Biochemist: Let's set out the two chains first. The target is a phosphoesterase from Planctomycetaceae, and the stretch shown may be only one domain of it.
Target: MRIGIVSDTHGNKSTTAVAVELLRQHKIERLLHCGDVCGSGIVRMLAEWPTHYVAGNCDDLDLLEQTVLETGQKWHGLRGEIELAGRRICLLHSHVTGALPDAIASGEFDLVCYGHTHRYEKRTEGQTLVLNPGALHRATRHSFAVVDLETMAAEHHFLP
Starting binder, a 94-residue minibinder: RSELEELLDLFFDDDDDDNPDDLVLFLLKILLVKINEAAKKHGPDKYKEPLDRVTNLLATVEANDDDDDDDDDADDLLKEVYDEYSMFESLVNQ

Predicted structure:
């Protein structure tokens, strides 16, 4: 199973549309959004895939939840614990103090996906892949990530 | 509805103060991605010329640090981009 990971769209529909076009070429089956969605238009744009959402610090929590559920997508509040293709995944924005370190230190996850910093990152902590896909708004280079859950291979892809 | 019309609706549905130069960049980046995909699927020779034109146009627009924001230049650029979309759609449908 190949999954796409995006974050920090901040309502930027034009940049998100470029990312969607690139994601189509990577033949992903699901999408994870690490928070700071900031608009129902973003949720609708990503809805061509089953998409999992967490809230970021700039999201209206109630409005985002309502939009995600109305579009038939997956809502996880501030932290998602997701099982896909036999992998355990933690999804969070990381604006909540201690949430990211606690998820990593637990050792319970194959993958921890986070956002908030607008900086792409890929590193391993013990058996856990720690991944920030980068941002689709206010980054030196806008990016997303693709992960092959069979191999745990992860790649960042940068927008032109 | 054409794909270009959908992209325009998407761009202008935003409540942010979008710069018209951002529209040109948005459309060119989408088109570049589409041309590269078509070249992978159908062979690069058919798409060499549109790839070169769109790549050069994108580079020109990105390199422009012109504080001299001329609406006529922006309109001419948008027309050129629309023509590139039309030519690409025609080429794909051959």
């Amino acid at each position: 199973m190949r999954i796409g990971i995006v974050s920090d769209t901040h309502g930027n529909k034009s940049t998100t549309a470029v990312a969607v076009e690139l994601l189509r070429q990577h033949k992903i089956e699901r999408l994870l959004h690490c928070g700071d969605v900031c608009g129902s238009g973003i949720v609708r744009m990503l809805a061509e895939w089953p998409t999992h959402y967490v809230a970021g610090n700039c999201d209206d929590l109630d409005l985002l939840e309502q939009t995600v559920l109305e579009t038939g997508q997956k809502w996880h509040g501030l932290r998602g614990e997701i099982e896909l293709a036999g992998r355990r995944i933690c999804l969070l924005h990381s604006h909540v103090t201690g949430a990211l370190p606690d998820a990593i230190a637990s050792g319970e996850f194959d993958l921890v996906c986070y956002g908030h910093t607008h900086r792409y990152e890929k590193r391993t902590e013990g058996q856990t892949l720690v991944l920030n896909p980068g941002a689709l708004h206010r980054a030196t280079r806008h990016s997303f990530a693709v992960v092959d859950l069979e191999t745990m291979a992860a790649e960042h892809h940068f927008l032109p | 509805r054409s794909e270009l019309e959908e992209l325009l609706d998407l761009f202008f549905d935003d409540d942010d103060d979008d710069n018209p130069d951002d529209l040109v960049l948005f459309l060119l980046k989408i088109l570049l991605v589409k041309i590269n995909e078509a070249a992978k699927k159908h062979g690069p020779d058919k798409y060499k010329e549109p790839l070169d034109r769109v790549t050069n146009l994108l580079a020109t627009v990105e390199a422009n640090d012109d504080d001299d924001d001329d609406d006529d230049d922006a309109d001419d650029l948008l027309k050129e981009v629309y023509d590139e979309y039309s030519m690409f759609e025609s080429l794909v449908n051959q």
Where does this binder sit?

Structural biologist: On a mostly helical surface. The binder's helix 1 and the loop after it lie near the target's Lys13, Ser14 and Met45. Its helix 2 runs along the target's Ser14, Ala17, Val18, Glu21, Leu22 and Gln25, and reaches Pro160 in a loop. The surface mixes greasy patches with charges of both signs. Both the structures and the verdicts on binding here are computed, not measured, so whether any of these designs really binds is unknown.

Biochemist: The starting binder is our first template. Tag the L10H, F11A, V33M variant with one of: better, worse, tie.

Structural biologist: Worse, by a wide predicted margin, so the template stays. In the template, Leu10 and Phe11 on helix 1 touch the target's Lys13 and Met45, and Ser14, respectively. Val33 on helix 2 sits against Glu21, Leu22 and Pro160. The model can't place the variant reliably, so its new contacts are unknown. Cutting Phe11 down to alanine probably gives up greasy surface, but three replacements came together and none can be singled out.

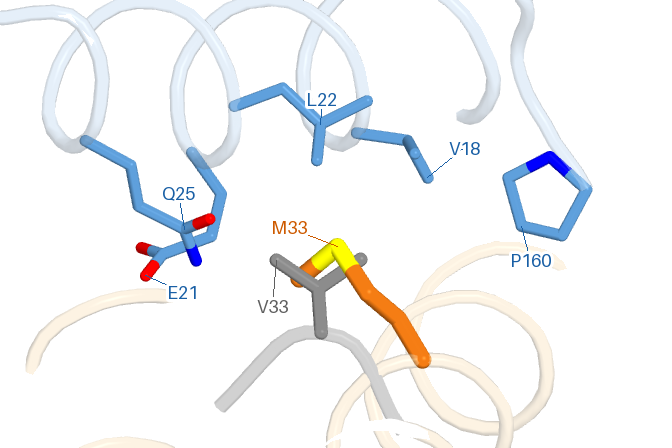
Close-up of V33M, with the target's Val18, Glu21, Leu22, Gln25 and Pro160. Dashes in these pictures mark polar contacts in a single prediction; the text goes by what most predictions agree on, which may be fewer bonds.

Biochemist: Good or bad for binding: L10F, D13Y and K29F together?

Structural biologist: Bad, and the predicted loss is large. The template is unchanged. Its Asp13, in the loop after helix 1, forms a salt bridge with the target's Lys13, and its backbone also hydrogen-bonds there. Lys29 on helix 2 hydrogen-bonds to the backbone of Pro160. Tyrosine and phenylalanine carry no charge, so the salt bridge at least should be lost. The variant has no dependable pose, though, and the blame can't be divided among the three.

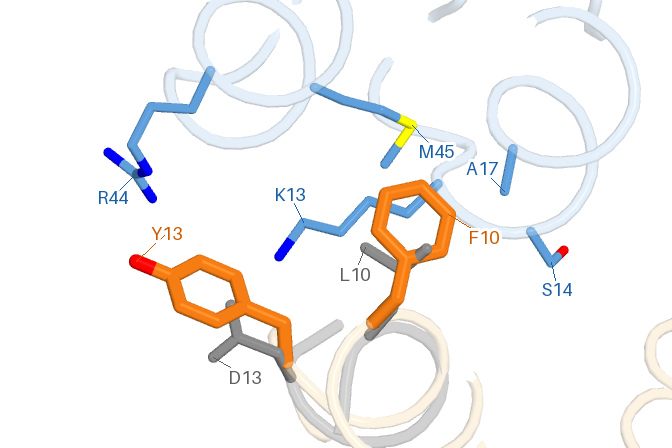
Close-up of L10F and D13Y, the variant laid onto the earlier design's pose, with the target's Lys13, Ser14, Ala17, Arg44 and Met45.

Biochemist: Would L10G, V33F, K34I and E37K be a step backward for this binder?

Structural biologist: Yes, predicted binding worsens greatly, and the template stands. Lys34 on helix 2 pairs with the target's Glu21 in a salt bridge, which an isoleucine can't make. Glu37, a turn further along, touches Gln25 but also sits near Glu21, a like charge. Glycine at 10 would leave almost nothing to meet Lys13 and Met45. Any of these could matter. The model doesn't settle on a pose, so the contacts can't say which does.

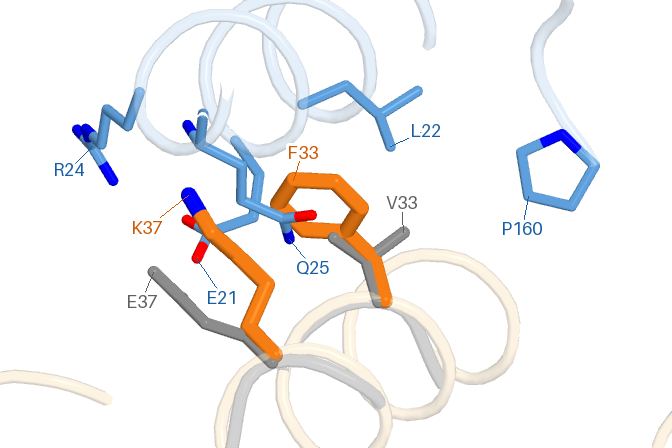
Close-up of V33F and E37K, the variant laid onto the earlier design's pose, with the target's Glu21, Leu22, Arg24, Gln25 and Pro160.

Biochemist: I only have budget for variants that improve binding. Does F12Y, D18G, V33I, E37A qualify?

Structural biologist: It qualifies; predicted binding goes up, and this variant becomes the template. Ile33 keeps valine's contacts with Glu21, Leu22 and Pro160, and the backbone there gains a hydrogen bond to Gln25. Ala37 still touches Gln25 but no longer puts a negative charge near Glu21, which plausibly helps. Positions 12 and 18 have no steady target contact before or after. The four changes arrive together, so the credit stays shared.

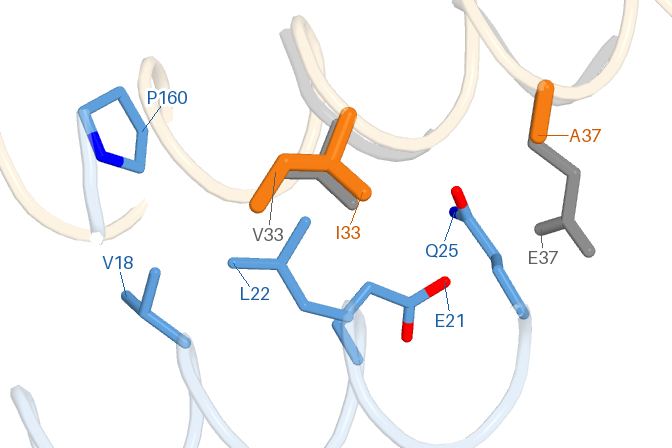
Close-up of V33I and E37A, with the target's Val18, Glu21, Leu22, Gln25 and Pro160.

Biochemist: Tag the K34E variant with one of: better, worse, tie.

Structural biologist: Worse, with a large predicted drop, and the template is kept. This is a single replacement, so the effect belongs to position 34. The lysine there holds a salt bridge with the target's Glu21, though it also lies near Arg24, a like charge. Glutamate would set negative against negative at Glu21, the likely reason for the loss. The model no longer finds a trustworthy pose.

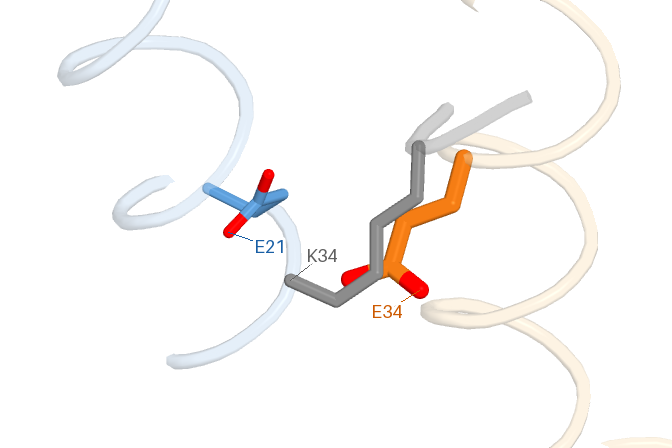
Close-up of K34E, with the target's Glu21.

Biochemist: Good or bad for binding: D14R?

Structural biologist: Bad, by prediction, though less drastically. The template remains. Asp14, in the loop after helix 1, hydrogen-bonds through its side chain to the backbone of the target's Lys13 and rests against that residue. Arg14 has only slight contact with Lys13, and the binder shifts its pose. Two positive side chains probably repel each other here. A new hydrogen bond from the binder's Asp21 to Ser14 doesn't make up for it.

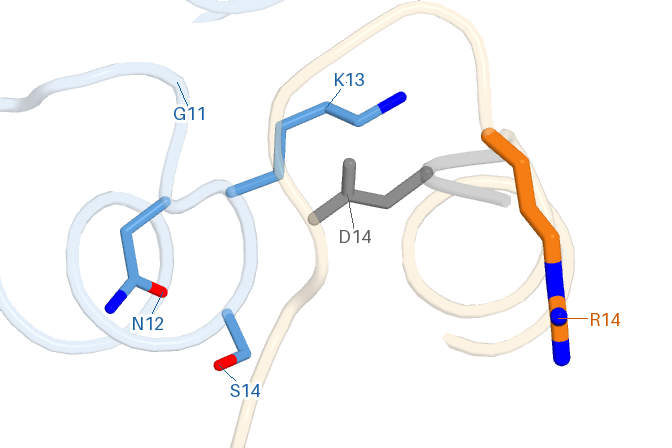
Close-up of D14R, with the target's Gly11, Asn12, Lys13 and Ser14.

Biochemist: Would D14E be a step backward for this binder?

Structural biologist: No, a step forward in the prediction, and D14E joins the template. Glu14 keeps the side-chain hydrogen bond to the backbone of Lys13 and adds hydrogen bonds to Ser14, both to its backbone and to its side chain. Glutamate has aspartate's charge on a longer side chain, and the extra reach probably explains the gain. Leu10 also picks up contacts with Lys13 and Ala17.

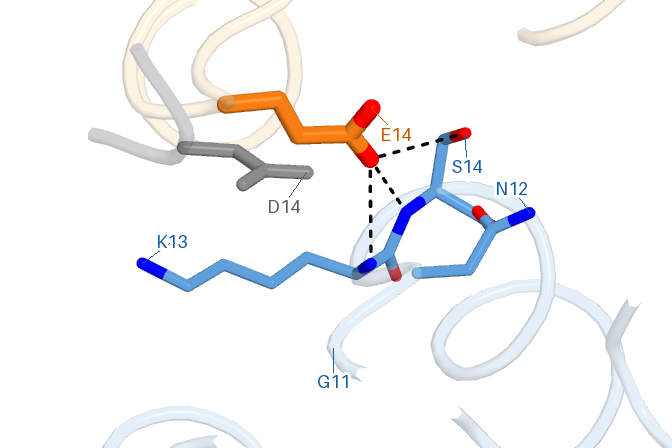
Close-up of D14E, with the target's Gly11, Asn12, Lys13 and Ser14.

Biochemist: I only have budget for variants that improve binding. Does L10S qualify?

Structural biologist: It doesn't; predicted binding goes down, and the template keeps Leu10. That leucine sits on helix 1 against the target's Lys13, Ala17 and Met45. Ser10 makes only glancing contact with those residues and Ser14, and Glu14 loses its hydrogen bond to the backbone of Ser14. Serine is small and polar, so it likely fills the greasy space near Ala17 and Met45 poorly.

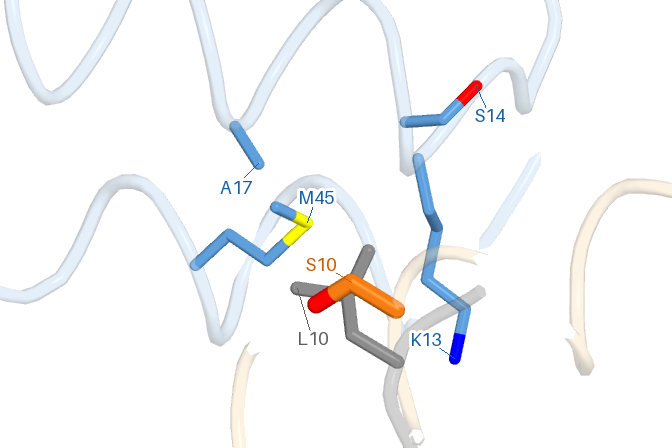
Close-up of L10S, with the target's Lys13, Ser14, Ala17 and Met45.

Biochemist: Tag the E14M variant with one of: better, worse, tie.

Structural biologist: Worse, as modelled, so Glu14 stays in the template. Met14 still touches Lys13 and Ser14, adds Met45, and makes a backbone hydrogen bond to Lys13. What it gives up are the glutamate's side-chain hydrogen bonds, and Leu10 loses all three of its contacts. Methionine has no charge to offer Lys13, which is probably part of the cost.

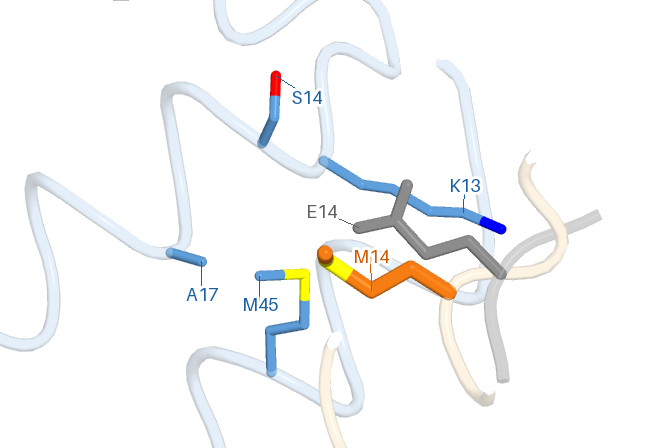
Close-up of E14M, the old binder laid onto the new pose, with the target's Lys13, Ser14, Ala17 and Met45.

Biochemist: Good or bad for binding: E14D, I30V, I33D and A37E together?

Structural biologist: Bad, with a large predicted loss, and the template is unchanged. Ile30 on helix 2 touches Val18 and Glu21, while Ile33 lies against Glu21, Leu22 and Pro160. I33D and A37E both bring negative charge toward Glu21, a plausible source of trouble. With no reliable pose and four replacements at once, that remains a suspicion.

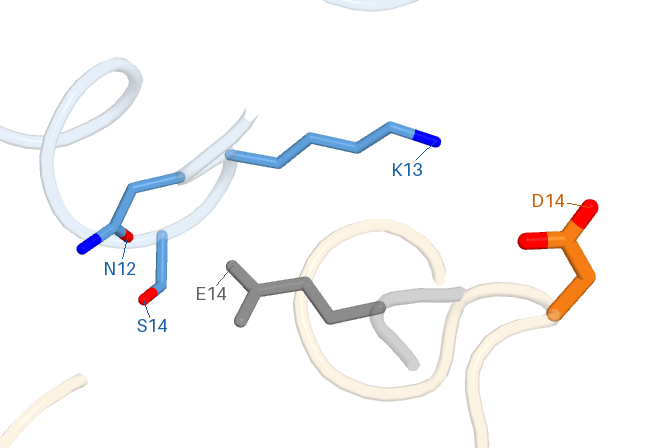
Close-up of E14D, the variant laid onto the earlier design's pose, with the target's Asn12, Lys13 and Ser14.

Biochemist: Would L10E be a step backward for this binder?

Structural biologist: Yes, predicted binding worsens, and the template again keeps Leu10. Glu10 holds on to Met45 but loses Lys13 and Ala17. Glu14 gains contact with Asn12, and the binder's Glu3 is no longer close to the like-charged Glu21, yet neither change rescues the variant. A charged side chain is probably a poor partner for greasy Met45.

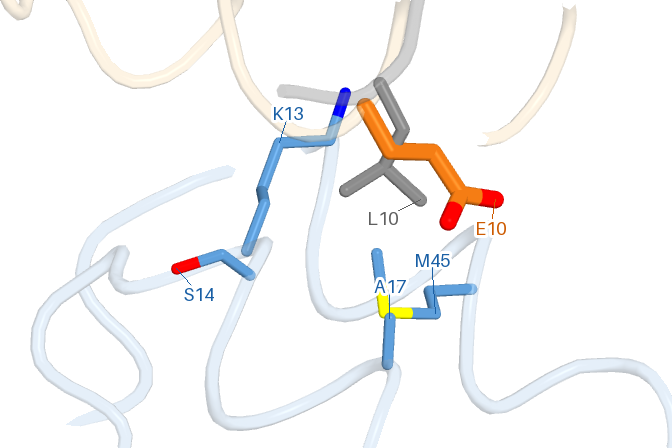
Close-up of L10E, with the target's Lys13, Ser14, Ala17 and Met45.

Biochemist: I only have budget for variants that improve binding. Does L10W, E14T, I30Y, K34L qualify?

Structural biologist: It doesn't; predicted binding falls a long way, and the template holds. Leucine at 34 can't form the salt bridge to Glu21, and threonine at 14 lacks glutamate's charge and length. Two bulky aromatic side chains come in at 10 and 30 as well. The pose is unreliable, so the contacts don't show which replacement does the damage.

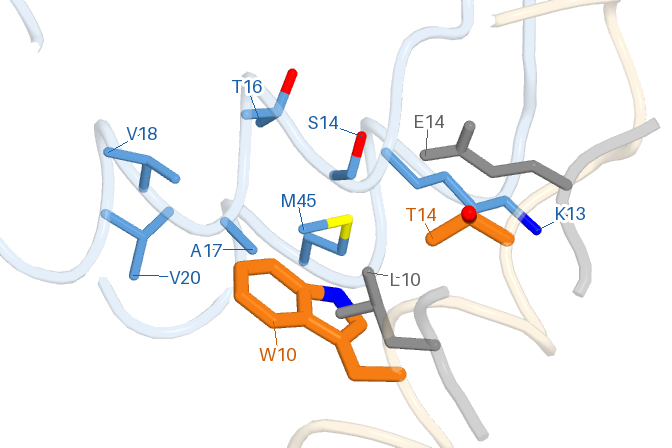
Close-up of L10W and E14T, the variant laid onto the earlier design's pose, with the target's Lys13, Ser14, Thr16, Ala17, Val18, Val20 and Met45.

Biochemist: Tag the E14D, K29T, L78Y variant with one of: better, worse, tie.

Structural biologist: Worse, according to the prediction, and the template stays. Asp14 still touches Lys13, but the hydrogen bonds of Glu14 are gone, probably because the side chain is shorter. Thr29 loses Lys29's contact and hydrogen bond at Pro160 and meets Val18 instead. Leu10 loses Ala17, and the backbone hydrogen bond from Ile33 to Gln25 disappears. Position 78, on helix 4, has no steady target contact either way. The shares of blame are unknown.

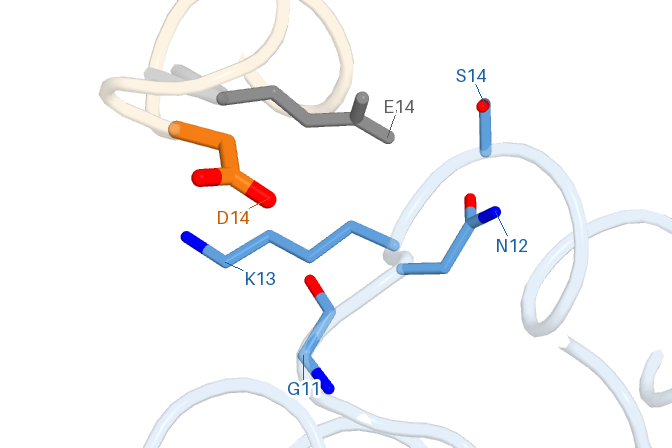
Close-up of E14D, with the target's Gly11, Asn12, Lys13 and Ser14.

Biochemist: Good or bad for binding: E14Q, F26Q, K29I and I33N together?

Structural biologist: Bad, and heavily so in the model, so the template is kept. Phe26 on helix 2 lies against Ser14, Ala17 and Val18, and Ile33 against Glu21, Leu22 and Pro160. F26Q and I33N put polar side chains in both greasy spots, which likely costs binding. No dependable pose emerges, and the four effects can't be separated.

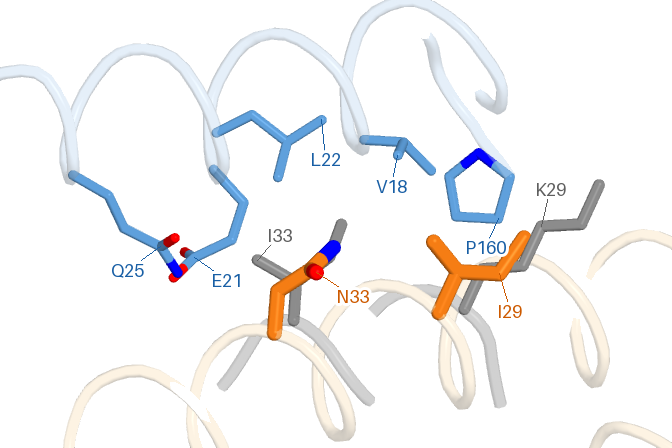
Close-up of I33N and K29I, with the target's Val18, Glu21, Leu22, Gln25 and Pro160.

Biochemist: Would K29V be a step backward for this binder?

Structural biologist: Yes, predicted binding worsens, and Lys29 remains in the template. Val29 touches Val18 but loses both the contact with Pro160 and the hydrogen bond to its backbone. Valine is shorter and has no side-chain group that can hydrogen-bond, so it probably can't replace what lysine does there. Leu10 also loses its contact with Ala17.

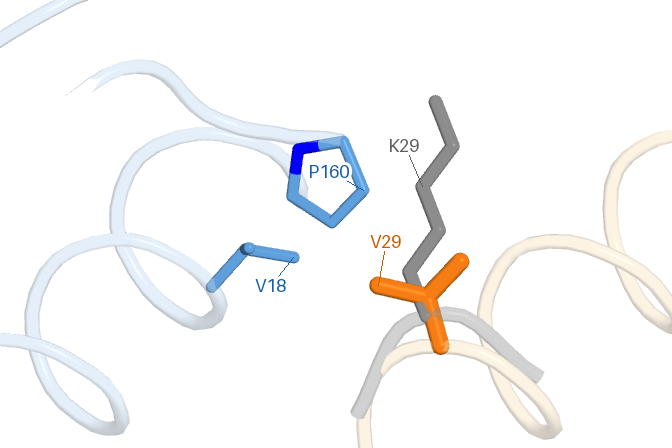
Close-up of K29V, with the target's Val18 and Pro160.

Biochemist: I only have budget for variants that improve binding. Does F11Y, F26M, K29T qualify?

Structural biologist: It qualifies; predicted binding rises by a large margin, and this variant becomes the template. Tyr11 contacts Lys13 and makes a backbone hydrogen bond to it, where Phe11 only grazed Ser14. Met26 keeps Ser14 and Ala17 but gives up Val18. Thr29 loses lysine's hydrogen bond yet touches both Val18 and Pro160. Around them, Asp13 swaps its salt bridge from Lys13 to Arg44, Glu3 gains one with Arg24, and Leu10 trades Lys13 and Ala17 for Arg44. The new charge pairs probably help, but no single replacement earns the credit.

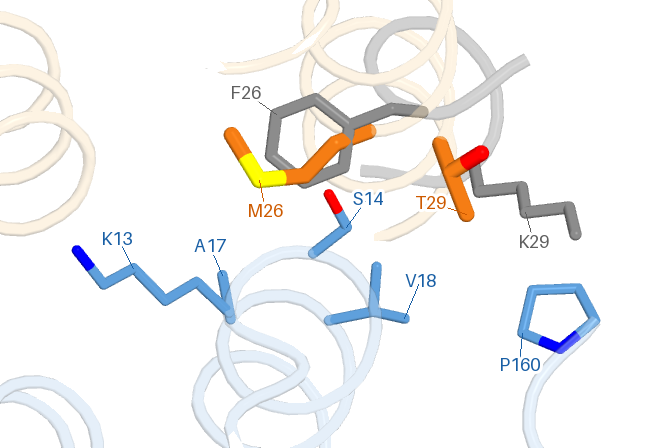
Close-up of F26M and K29T, with the target's Lys13, Ser14, Ala17, Val18 and Pro160.

Biochemist: Tag the E6R variant with one of: better, worse, tie.

Structural biologist: Tie, as far as the prediction can tell, and the template is left as it was. Position 6 is on helix 1 but has no steady contact with the target, as glutamate or as arginine. Even a full charge reversal there probably goes unnoticed because the target is out of reach.

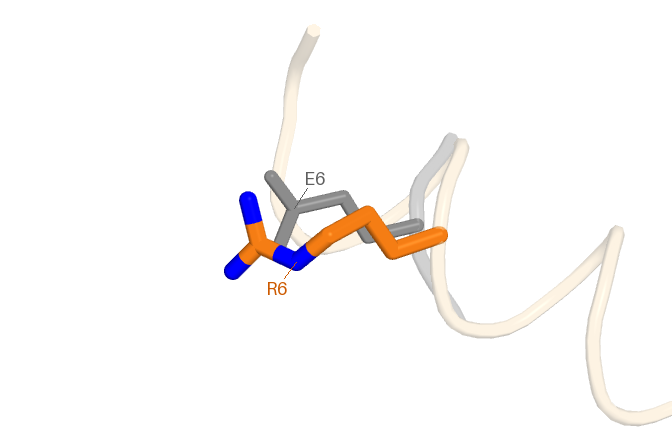
Close-up of E6R, with no target residue close enough to be drawn.

Biochemist: Good or bad for binding: L7F?

Structural biologist: Bad, by prediction, so Leu7 stays. The contacts don't explain this one. Phe7 sits more firmly against Ala17 than Leu7 does, and Tyr11 even gains a hydrogen bond to Ser14. More contact doesn't guarantee a better prediction.

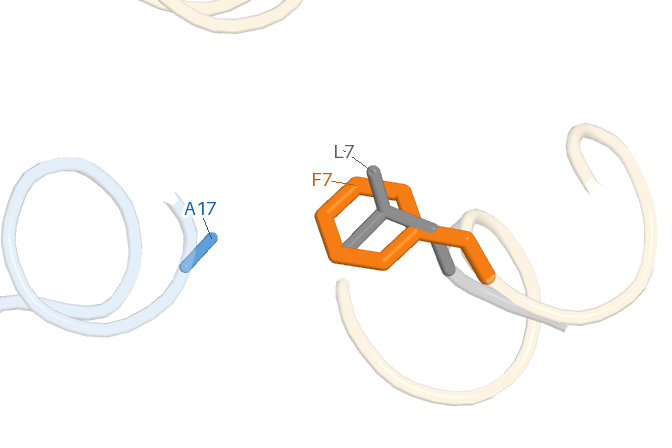
Close-up of L7F, with the target's Ala17.

Biochemist: So which design stands at the end?

Structural biologist: The one carrying F11Y, F26M and K29T on top of the earlier gains. It is predicted to bind far better than the starting binder, and its modelled interface is confident.
Final binder: RSELEELLDLYYDEDDDGNPDDLVLMLLTILLIKINAAAKKHGPDKYKEPLDRVTNLLATVEANDDDDDDDDDADDLLKEVYDEYSMFESLVNQ

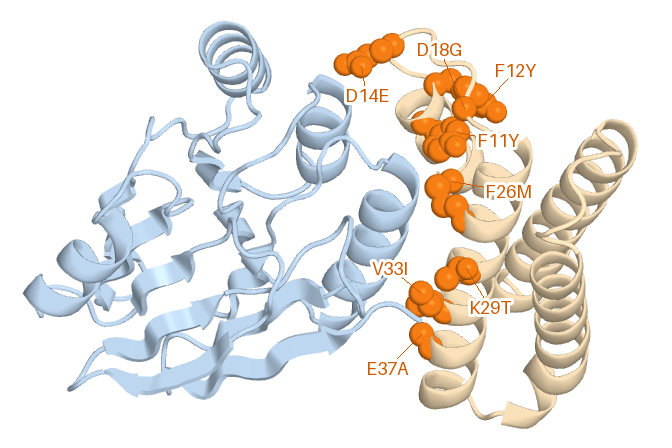
The whole final complex, target in pale blue and binder in pale orange, with the side chains that differ from the start as orange spheres.

Biochemist: What does this target want from a binder?

Structural biologist: The predictions favor a greasy stripe flanked by well-matched charges. On helix 1, position 10 wants leucine, which meets Met45 and, in the final model, Arg44. Serine and glutamate each do worse there alone, while histidine, phenylalanine, glycine and tryptophan appear only in failed combinations.

In the loop, position 14 favors glutamate. It beats aspartate directly, and methionine falls short of it. Arginine also fails when it replaces the aspartate. In the final model, Glu14 hydrogen-bonds to Ser40 and Gly41 and forms a salt bridge with Arg44. Asp13 pairs with Arg44 too, so negative charge suits this corner.

On helix 2, position 34 needs a positive charge facing Glu21; reversing it is very costly. Isoleucine at 30 and 33 covers the greasy stretch from Ala17 to Leu22, with 33 also reaching Pro160. Polar or charged side chains at 33 appear only in failed mixtures, so that warning is softer. Alanine at 37 avoids a negative charge near Glu21, but its benefit was never isolated.

Tyr11, Met26 and Thr29 are best treated as a set. Valine at 29 does worse than lysine, and threonine there also sits in a losing combination, so its value may depend on its partners. Avoid repeating the target's own charge at close range, and don't expect much from position 6, which doesn't reach the target.